The target was DNA polymerase III subunit chi from Oceanospirillales.

Target sequence: MTRIDFHILSCTGFNEAAHYVCRLTEKAWAAGHSVLIYCDEDWLQGLDEHLWSFRPDAFVPHHPLSDGETRVNLTCSEDCGGHHDVLISLAHQQPPHFSRFNRLIEVVFEAPELKAAKRAHYRFYQERGYPLQNQRV

Starting nanobody binder, numbered sequentially along the chain: QVQLVESGGGLVQAGGSLRLSCAASGYTTKDFDHGWYRQAPGKERELVAGITGKSPRTYYADSVKGRFTISRDNAKNTVYLQMNSLKPEDTAVYYCAANDQKKDYEIYWGQGTQVTVSS

Predicted complex (target, then binder):
């Protein structure tokens, strides 16, 4: 059963949240996990750019899923490819195929519309009995 | 065995141009992501430009946008960095790096090539 964690950031903007997602992705990848990052279409390019440069000597391989499956992919669509390990969601929409994954991490930052969306996601998972945890990061 | 060998560094006057080459062996360049990094004396190594494997996408640091171009010739298994309008601030050792898109964390580094831009 998918383990679901909400990571609650105190930042108010995408850039700081993207930096957090990059650090989280690197940690998961370095630990031997495959990672799918699900995000709003408007944020895809920004996340891609952050993954190149979030640390001076970082080199996390990353690709849009539409370009082919790799250990780390980004997507704004419903397609998960062959990923089933770690799903990181920085999106207003609930990831539609989250239950195929071992772990879902919902990332929330201080933006009213995103917080409202993530609260609706939380209720959906809670009503269905998924293991849920929250942490302030 | 994966090996990266940089060449093309040297001394050039400000405003000049230089092309760095990264000859790859032990893998097919279209299957790996590549980056050019540089390290100036007393500074941290920094990413200058990156290029992804198959459907290639490129990235440039703000300090080099519009002046540097990363490219790849898969037939020659070589990655290039074309550096135009060089400034003294571009003086550094330049390193080629590669990683496998489909494997666990492992980054391959070249030995570096010195670029010196004189006033």
């Amino acid at each position: 059963m998918t383990r679901i964690d909400f990571h609650i950031l105190s930042c108010t903007g995408f850039n700081e949240a993207a930096h957090y997602v990059c650090r989280l992705t690197e940690k998961a990848w370095a630990a031997g996990h495959s990672v799918l990052i699900y995000c709003d279409e408007d944020w895809l390019q920004g996340l891609d750019e952050h993954l190149w440069s979030f640390r001076p000597d970082a080199f996390v391989p990353h690709h849009p899923l539409s370009d082919g499956e790799t250990r780390v992919n980004l997507t704004c669509s419903e397609d998960c490819g062959g990923h089933h390990d770690v799903l990181i969601s920085l999106a207003h929409q609930q990831p539609p195929h989250f239950s195929r994954f071992n772990r879902l991490i919902e990332v929330v930052f201080e933006a009213p519309e995103l917080k409202a969306a993530k609260r609706a996601h939380y209720r959906f998972y809670q009503e269905r009995g998924y293991p849920l945890q929250n942490q302030r990061v | 065995q994966v090996q990266l060998v940089e060449s093309g560094g040297g001394l050039v006057q400000a405003g000049g141009s230089l092309r760095l080459s990264c000859a790859a062996s032990g893998y097919t360049t279209k299957d790996f992501d590549h980056g050019w990094y540089r390290q100036a004396p007393g500074k941290e190594r920094e990413l200058v430009a990156g290029i992804t494997g198959k459907s290639p996408r490129t990235y440039y640091a703000d300090s080099v946008k519009g002046r540097f171009t990363i490219s790849r010739d898969n037939a020659k298994n070589t990655v290039y960095l074309q550096m135009n309008s060089l400034k003294p601030e571009d003086t550094a050792v330049y390193y080629c790096a590669a990683n496998d898109q489909k494997k666990d964390y492992e980054i391959y580094w070249g030995q570096g090539t010195q670029v010196t831009v004189s006033s």

All structures and binding outcomes below came from computation, and none was measured.

## Trial 1

Together, D33T, G53S and N99R were predicted to be beneficial relative to the starting design. In CDR1, Thr33 gave up the aspartate's hydrogen bond to the target's His63 but lay against Trp52 as well as Phe59. In CDR3, Arg99 kept the asparagine's contacts with the target's Phe59 and Pro61, while reaching Trp29 and hydrogen bonding to the Ala58 backbone. Ser53 in CDR2 found no consistent partner.

Fuller coverage of the target's aromatic rings may have outweighed the loss of some framework hydrogen bonds, although no replacement could be credited individually. All three were carried forward.

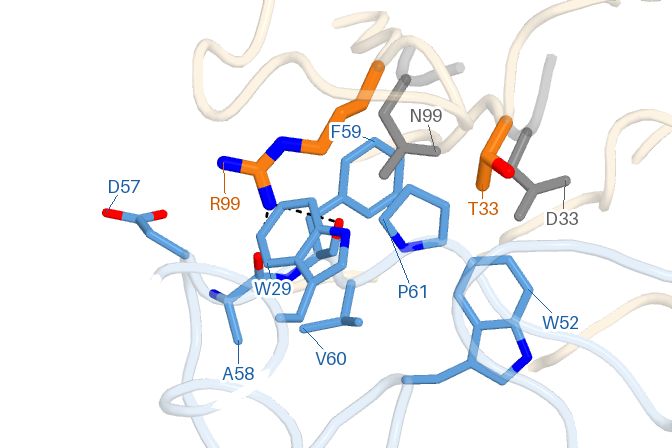
N99R and D33T near the target's Trp29, Trp52, Phe59 and Pro61, with old side chains in gray, new ones in orange and target residues in blue. These views use one predicted model apiece and draw its polar contacts as dashes; the description keeps to bonds found in a majority of the models.

## Trial 2

Q101D, in CDR3, was predicted to be beneficial and was kept. The glutamine had touched the target's Pro61 and hydrogen bonded to Thr70, whereas the shorter aspartate only grazed these residues, His63 and Arg71. Meanwhile, the binder's Lys54 settled against the target's His63, Asp67 and Gly68. The gain may have come from that adjustment or from placing a negative charge near Arg71, though no salt bridge appeared.

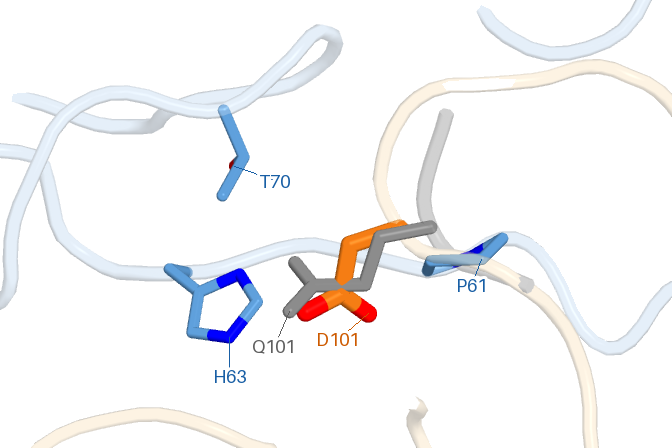
Q101D beside the target's Pro61, His63 and Thr70.

## Trial 3

The CDR2 replacement Y59N was predicted to be strongly deleterious and was dropped. Both side chains touched the target's Trp52, so the identity of the partner did not explain the loss. A tyrosine ring offers tryptophan a broad, flat surface, which a small polar amide probably could not supply.

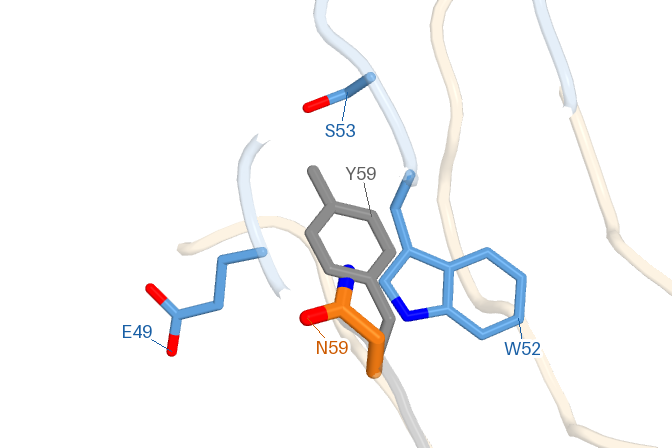
Y59N with the target's Glu49, Trp52 and Ser53.

## Trial 4

Combining S53D, R99T and I107M was predicted to be deleterious, and the best design so far stood. Asp53 preserved a hydrogen bond that the serine had by then formed with the target's His63. Thr99 still met the target's Phe59 and Pro61, but lost Trp29 and the arginine's hydrogen bonds to the backbone. Met107, in CDR3, exchanged the target's Asp57 for Ala58 while staying on Phe59. The shorter reach at position 99 was a plausible cause, though it was not isolated.

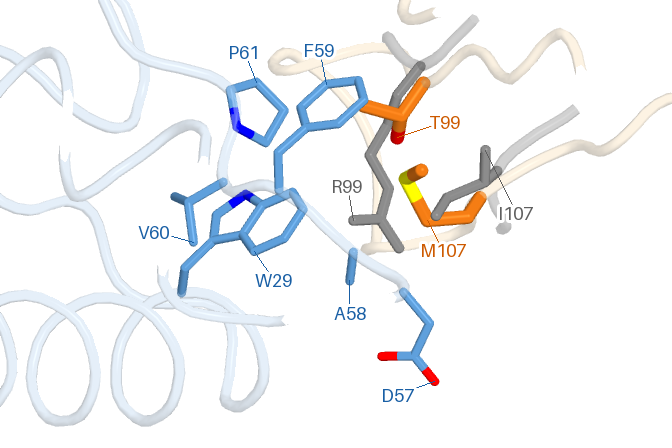
R99T and I107M near the target's Trp29, Ala58, Phe59 and Pro61.

## Trial 5

S55M, A97L and K103E were predicted to be deleterious as a set and were discarded. Met55 in CDR2 touched the target's Asp67, as serine had, and Leu97 in CDR3 remained against Phe59. Glu103 only skirted the target's Arg71, forming no salt bridge despite the opposite charges. The contacts offered little explanation, although a greasy methionine is a poor chemical match for aspartate.

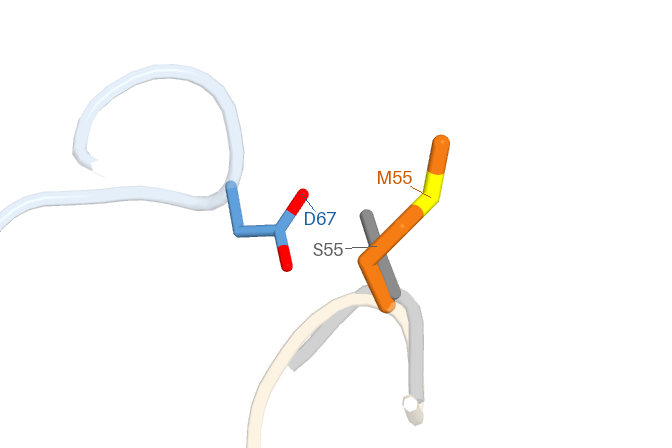
S55M next to the target's Asp67.

## Trial 6

On its own, I107M was predicted to be neutral, so isoleucine stayed. Methionine maintained the contact with the target's Phe59 but not with Asp57, and the binder's Ala97 slipped off Phe59. Either aliphatic side chain seemed adequate beside this ring, which suggested that the loss in trial 4 owed more to the other replacements.

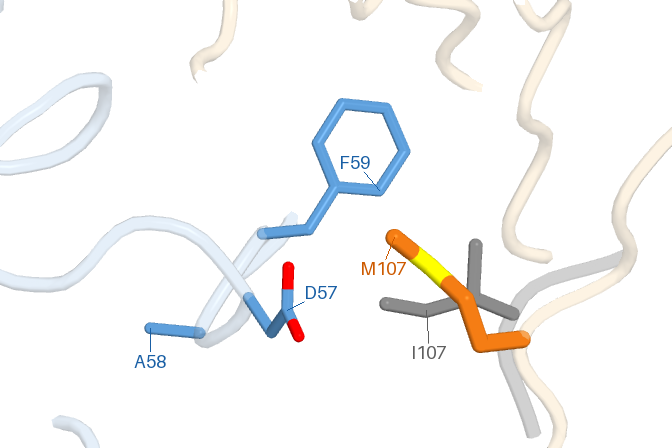
I107M alongside the target's Asp57, Ala58 and Phe59.

## Trial 7

A variant bearing H34N, R57N and R99I was predicted to be strongly deleterious and was set aside. Position 34 in CDR1 stayed peripheral. In CDR2, Asn57 reduced the salt bridge with the target's Asp67 to a hydrogen bond and no longer reached Pro64. Ile99 still covered the target's Trp29, Phe59 and Pro61, but its hydrocarbon side chain could not hydrogen bond to the backbone there. Removing both arginines probably cost important polar anchors, in proportions this trial could not separate.

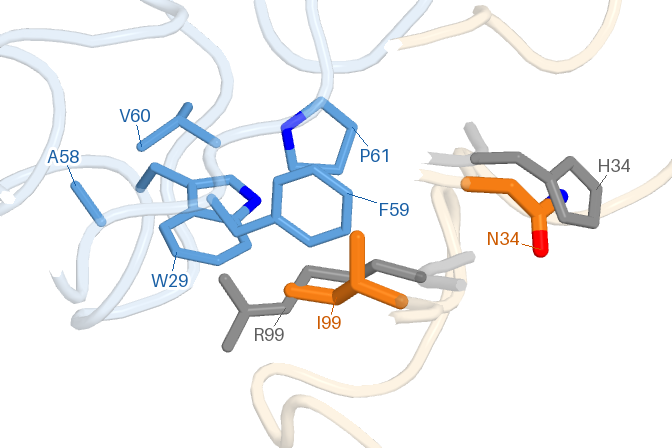
R99I and H34N in the region of the target's Trp29, Phe59 and Pro61.

## Trial 8

For K102G in CDR3, the predicted effect was neutral, and the replacement was not adopted. The lysine had only brushed the target's Arg71, while glycine formed a hydrogen bond to it through its own backbone. The lysine side chain thus appeared dispensable, but the new bond brought no evident advantage.

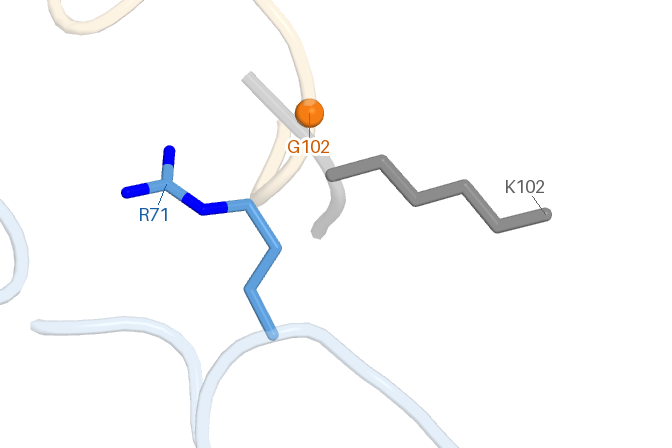
K102G close to the target's Arg71.

## Trial 9

G35F, I51S and A97L together were predicted to be deleterious and went no further. Phe35 in CDR1 lay against the target's Trp52 and Phe59, Leu97 kept the alanine's contact with Phe59, and position 51 in CDR2 remained marginal. However, the binder shifted on the target, separating its Thr33 from Phe59 and its Lys54 from His63 and Asp67. Added bulk around Phe59 may have displaced an already snug fit, or losing Ile51 may have weakened the support for CDR2.

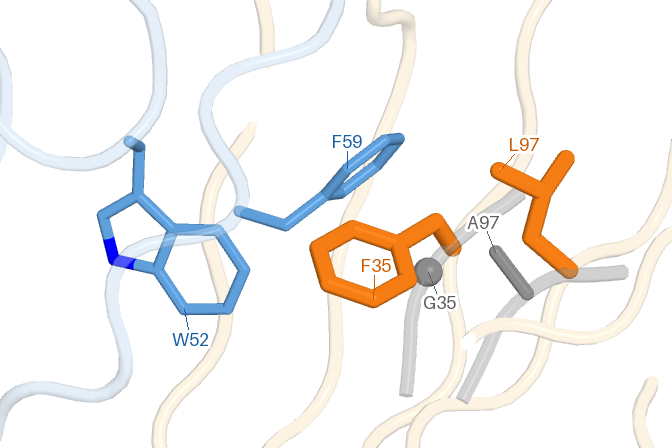
G35F and A97L with the target's Trp52 and Phe59.

## Trial 10

The prediction for S53R, R99E and D101G was strongly deleterious, leaving the best design so far unchanged. The variant could not be placed reliably on the target, so its contacts were unknown. It had lost the serine that hydrogen bonded to the target's His63 and the arginine that spanned Trp29, Phe59 and Pro61. Glutamate at position 99 would be expected to suit that site poorly, since it cannot donate hydrogen bonds to backbone carbonyls.

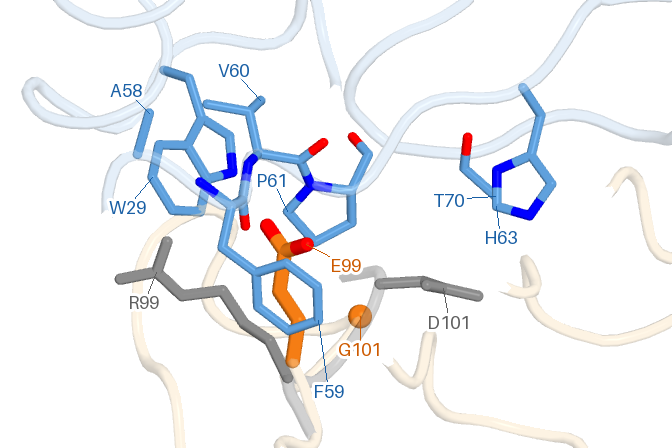
R99E and D101G, overlaid on the earlier design's pose, near the target's Trp29, Phe59, Pro61, His63 and Thr70.

## Trial 11

Three CDR3 replacements, K102G, Y105P and I107M, were jointly predicted to be beneficial and were carried forward. Pro105 rested against the target's Trp29 and Ala30, where the tyrosine had no longer made steady contact. The Gly102 backbone hydrogen bonded to the target's Arg71, and Met107 lay on Ala58 and Phe59. The binder's Arg99 also gained a salt bridge with Glu26, while its Arg45 lost one with Asp57.

Since K102G and I107M had each been neutral alone, the proline or its interplay with them was the likely source of the gain. Its ring suits an aromatic neighbor and may also have stiffened the loop.

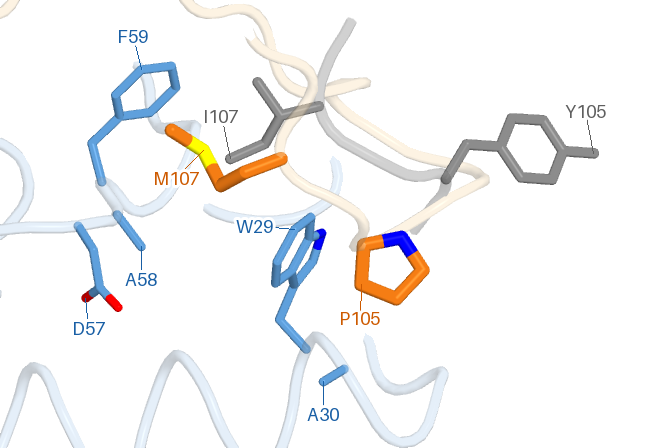
I107M and Y105P beside the target's Trp29, Ala30, Ala58 and Phe59.

## Trial 12

K54G, in CDR2, was predicted to be deleterious, and lysine was retained. It had lain along the target's His63 and Thr70, with its backbone hydrogen bonded to His63. Glycine made no lasting contact, and the binder's Ser55 also came away from Asp67. Removing the side chain probably both reduced the contact surface and loosened the loop.

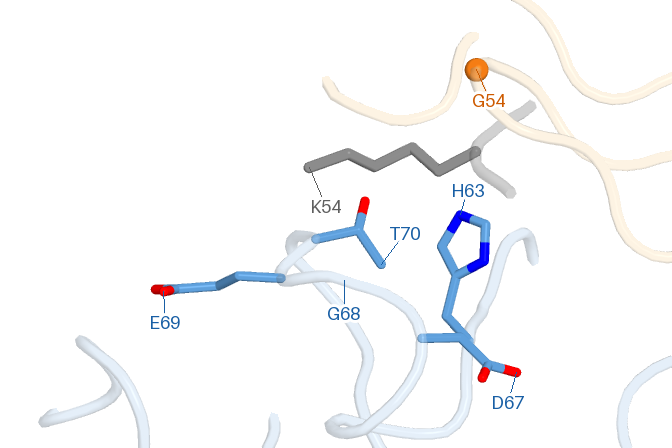
K54G by the target loop containing His63, Asp67, Gly68 and Thr70.

## Trial 13

With G50V, Y59M and K103R, the predicted effect was strongly deleterious, and none was kept. Val50 in CDR2 added contact with the target's Trp52 and Phe59. Met59 stayed on Trp52 but lost the tyrosine's contact with Glu49, and Arg103 remained on the fringe near Arg71. The result agreed with trial 3 in suggesting that binder position 59 needed its ring, though crowding by valine could also have contributed.

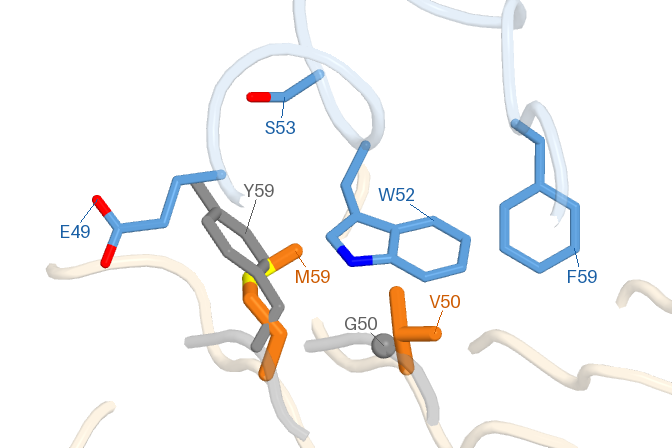
Y59M and G50V near the target's Glu49, Trp52 and Phe59.

## Trial 14

H34L, R99N and M107L were predicted to be strongly deleterious in combination and were rejected. Asn99 preserved contact with the target's Trp29, Phe59 and Pro61, and even the hydrogen bond to the Phe59 backbone, but lost the salt bridge to Glu26. Leu107 touched Phe59 without reaching Ala58, and Leu34 made only slight contact. The arginine's charge may have been valuable despite the target's nearby Arg55, but the other replacements could have shared the blame.

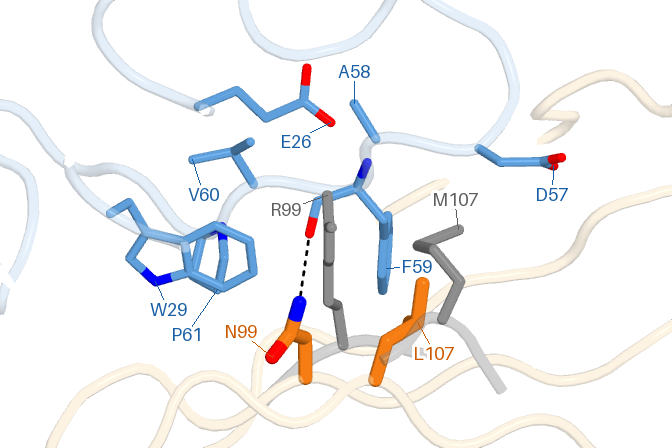
R99N and M107L with the target's Glu26, Trp29, Ala58, Phe59 and Pro61.

## Trial 15

The single replacement M107Y was predicted to be deleterious, so methionine remained. Tyrosine met the same target residues, Ala58 and Phe59, and the contacts did not account for the decline. A rigid, bulky ring may have fitted this site less easily than isoleucine or methionine.

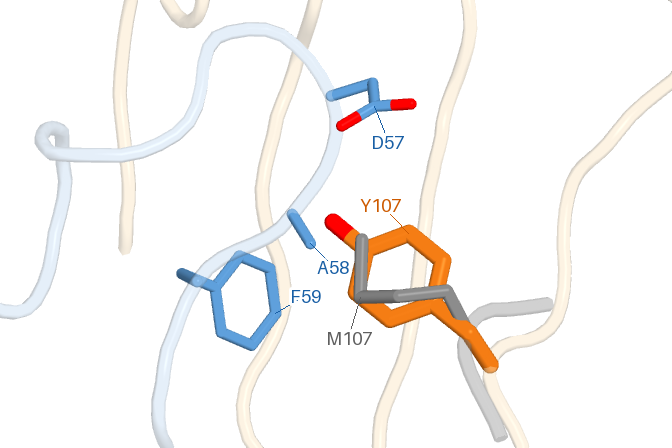
M107Y next to the target's Asp57, Ala58 and Phe59.

## Trial 16

Introducing H34T, G50D and P105V was predicted to be strongly deleterious, and the best design so far was retained. No dependable model of the complex emerged, so any explanation was tentative. Asp50 would have put a charge near the target's Trp52, where glycine had left room, and Val105 removed the proline that sat against Trp29 and Ala30. The binder's His34 had hardly met the target, but might have helped shape the nanobody.

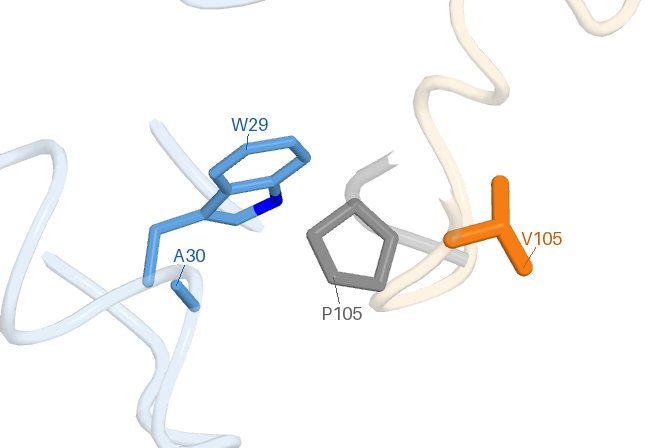
P105V, superimposed on the earlier design's pose, beside the target's Trp29 and Ala30.

## Trial 17

F32Y, T52A and D100G were predicted to be beneficial together and were adopted. Tyr32 in CDR1, like the phenylalanine, had no stable target partner. Ala52 in CDR2 eased away from the target's Trp52 and His63, and position 100 in CDR3 remained only loosely associated with Trp29 and Pro61.

The new interactions arose nearby. The binder's Arg57 formed a salt bridge with Asp48, its Asp101 hydrogen bonded to Trp29, and the backbone hydrogen bond to His63 passed from its Lys54 to its Ser53. Smaller side chains may have let the loops settle differently, though no replacement was tested alone.

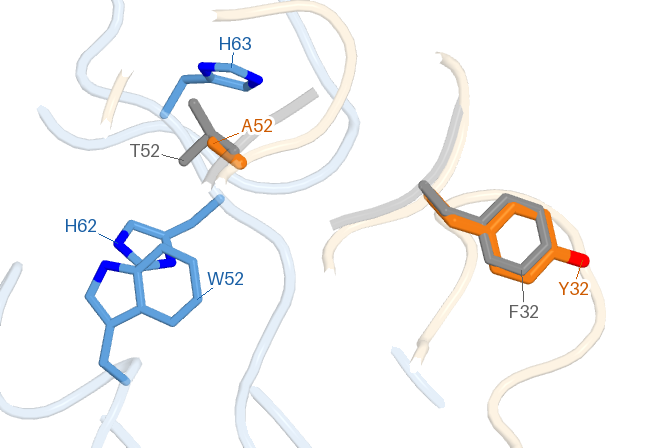
T52A and F32Y with the target's Trp52, His62 and His63.

## The final design

The design from trial 17 was the best overall, with a confidently modelled interface and a large predicted improvement over the start. It carried F32Y, D33T, T52A, G53S, N99R, D100G, Q101D, K102G, Y105P and I107M.

Final sequence: QVQLVESGGGLVQAGGSLRLSCAASGYTTKDYTHGWYRQAPGKERELVAGIASKSPRTYYADSVKGRFTISRDNAKNTVYLQMNSLKPEDTAVYYCAARGDGKDPEMYWGQGTQVTVSS

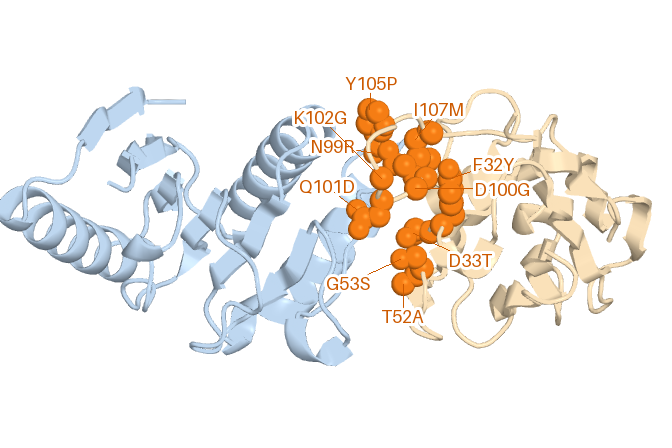
The whole final complex, with the target in pale blue, the binder in pale orange and side chains that differ from the start as orange spheres.

## What the target wanted from a binder

The predictions favored covering the target's Trp52, Phe59 and Trp29 with closely fitted side chains. The clearest case was the binder's Tyr59 against Trp52, supported by Leu47 and Thr33. Around the target's Phe59, the binder's Thr33, Tyr37 and an aliphatic residue at 107, either isoleucine or methionine, supplied the packing. Pro105 suited the target's Trp29 and Ala30.

They also favored arginines that combined packing with polar bonds. The binder's Arg99 spanned Trp29, Phe59 and Pro61 while pairing with Glu26, and its Arg57 bridged Asp48 and Asp67. Every variant that removed either fared worse, although always alongside other replacements. Aspartate was preferred to glutamine at binder position 101, near the target's Arg71, and lysine to glycine at 54, near His63. Small residues at 52, 100 and 102 accompanied predicted gains.

The predictions argued against removing the ring at binder position 59, adding one at 107, or stripping the side chain from 54. Less certainly, they disfavored enlarging Gly35, Gly50 or Ala97 and replacing His34, all changes that were tried only in combinations.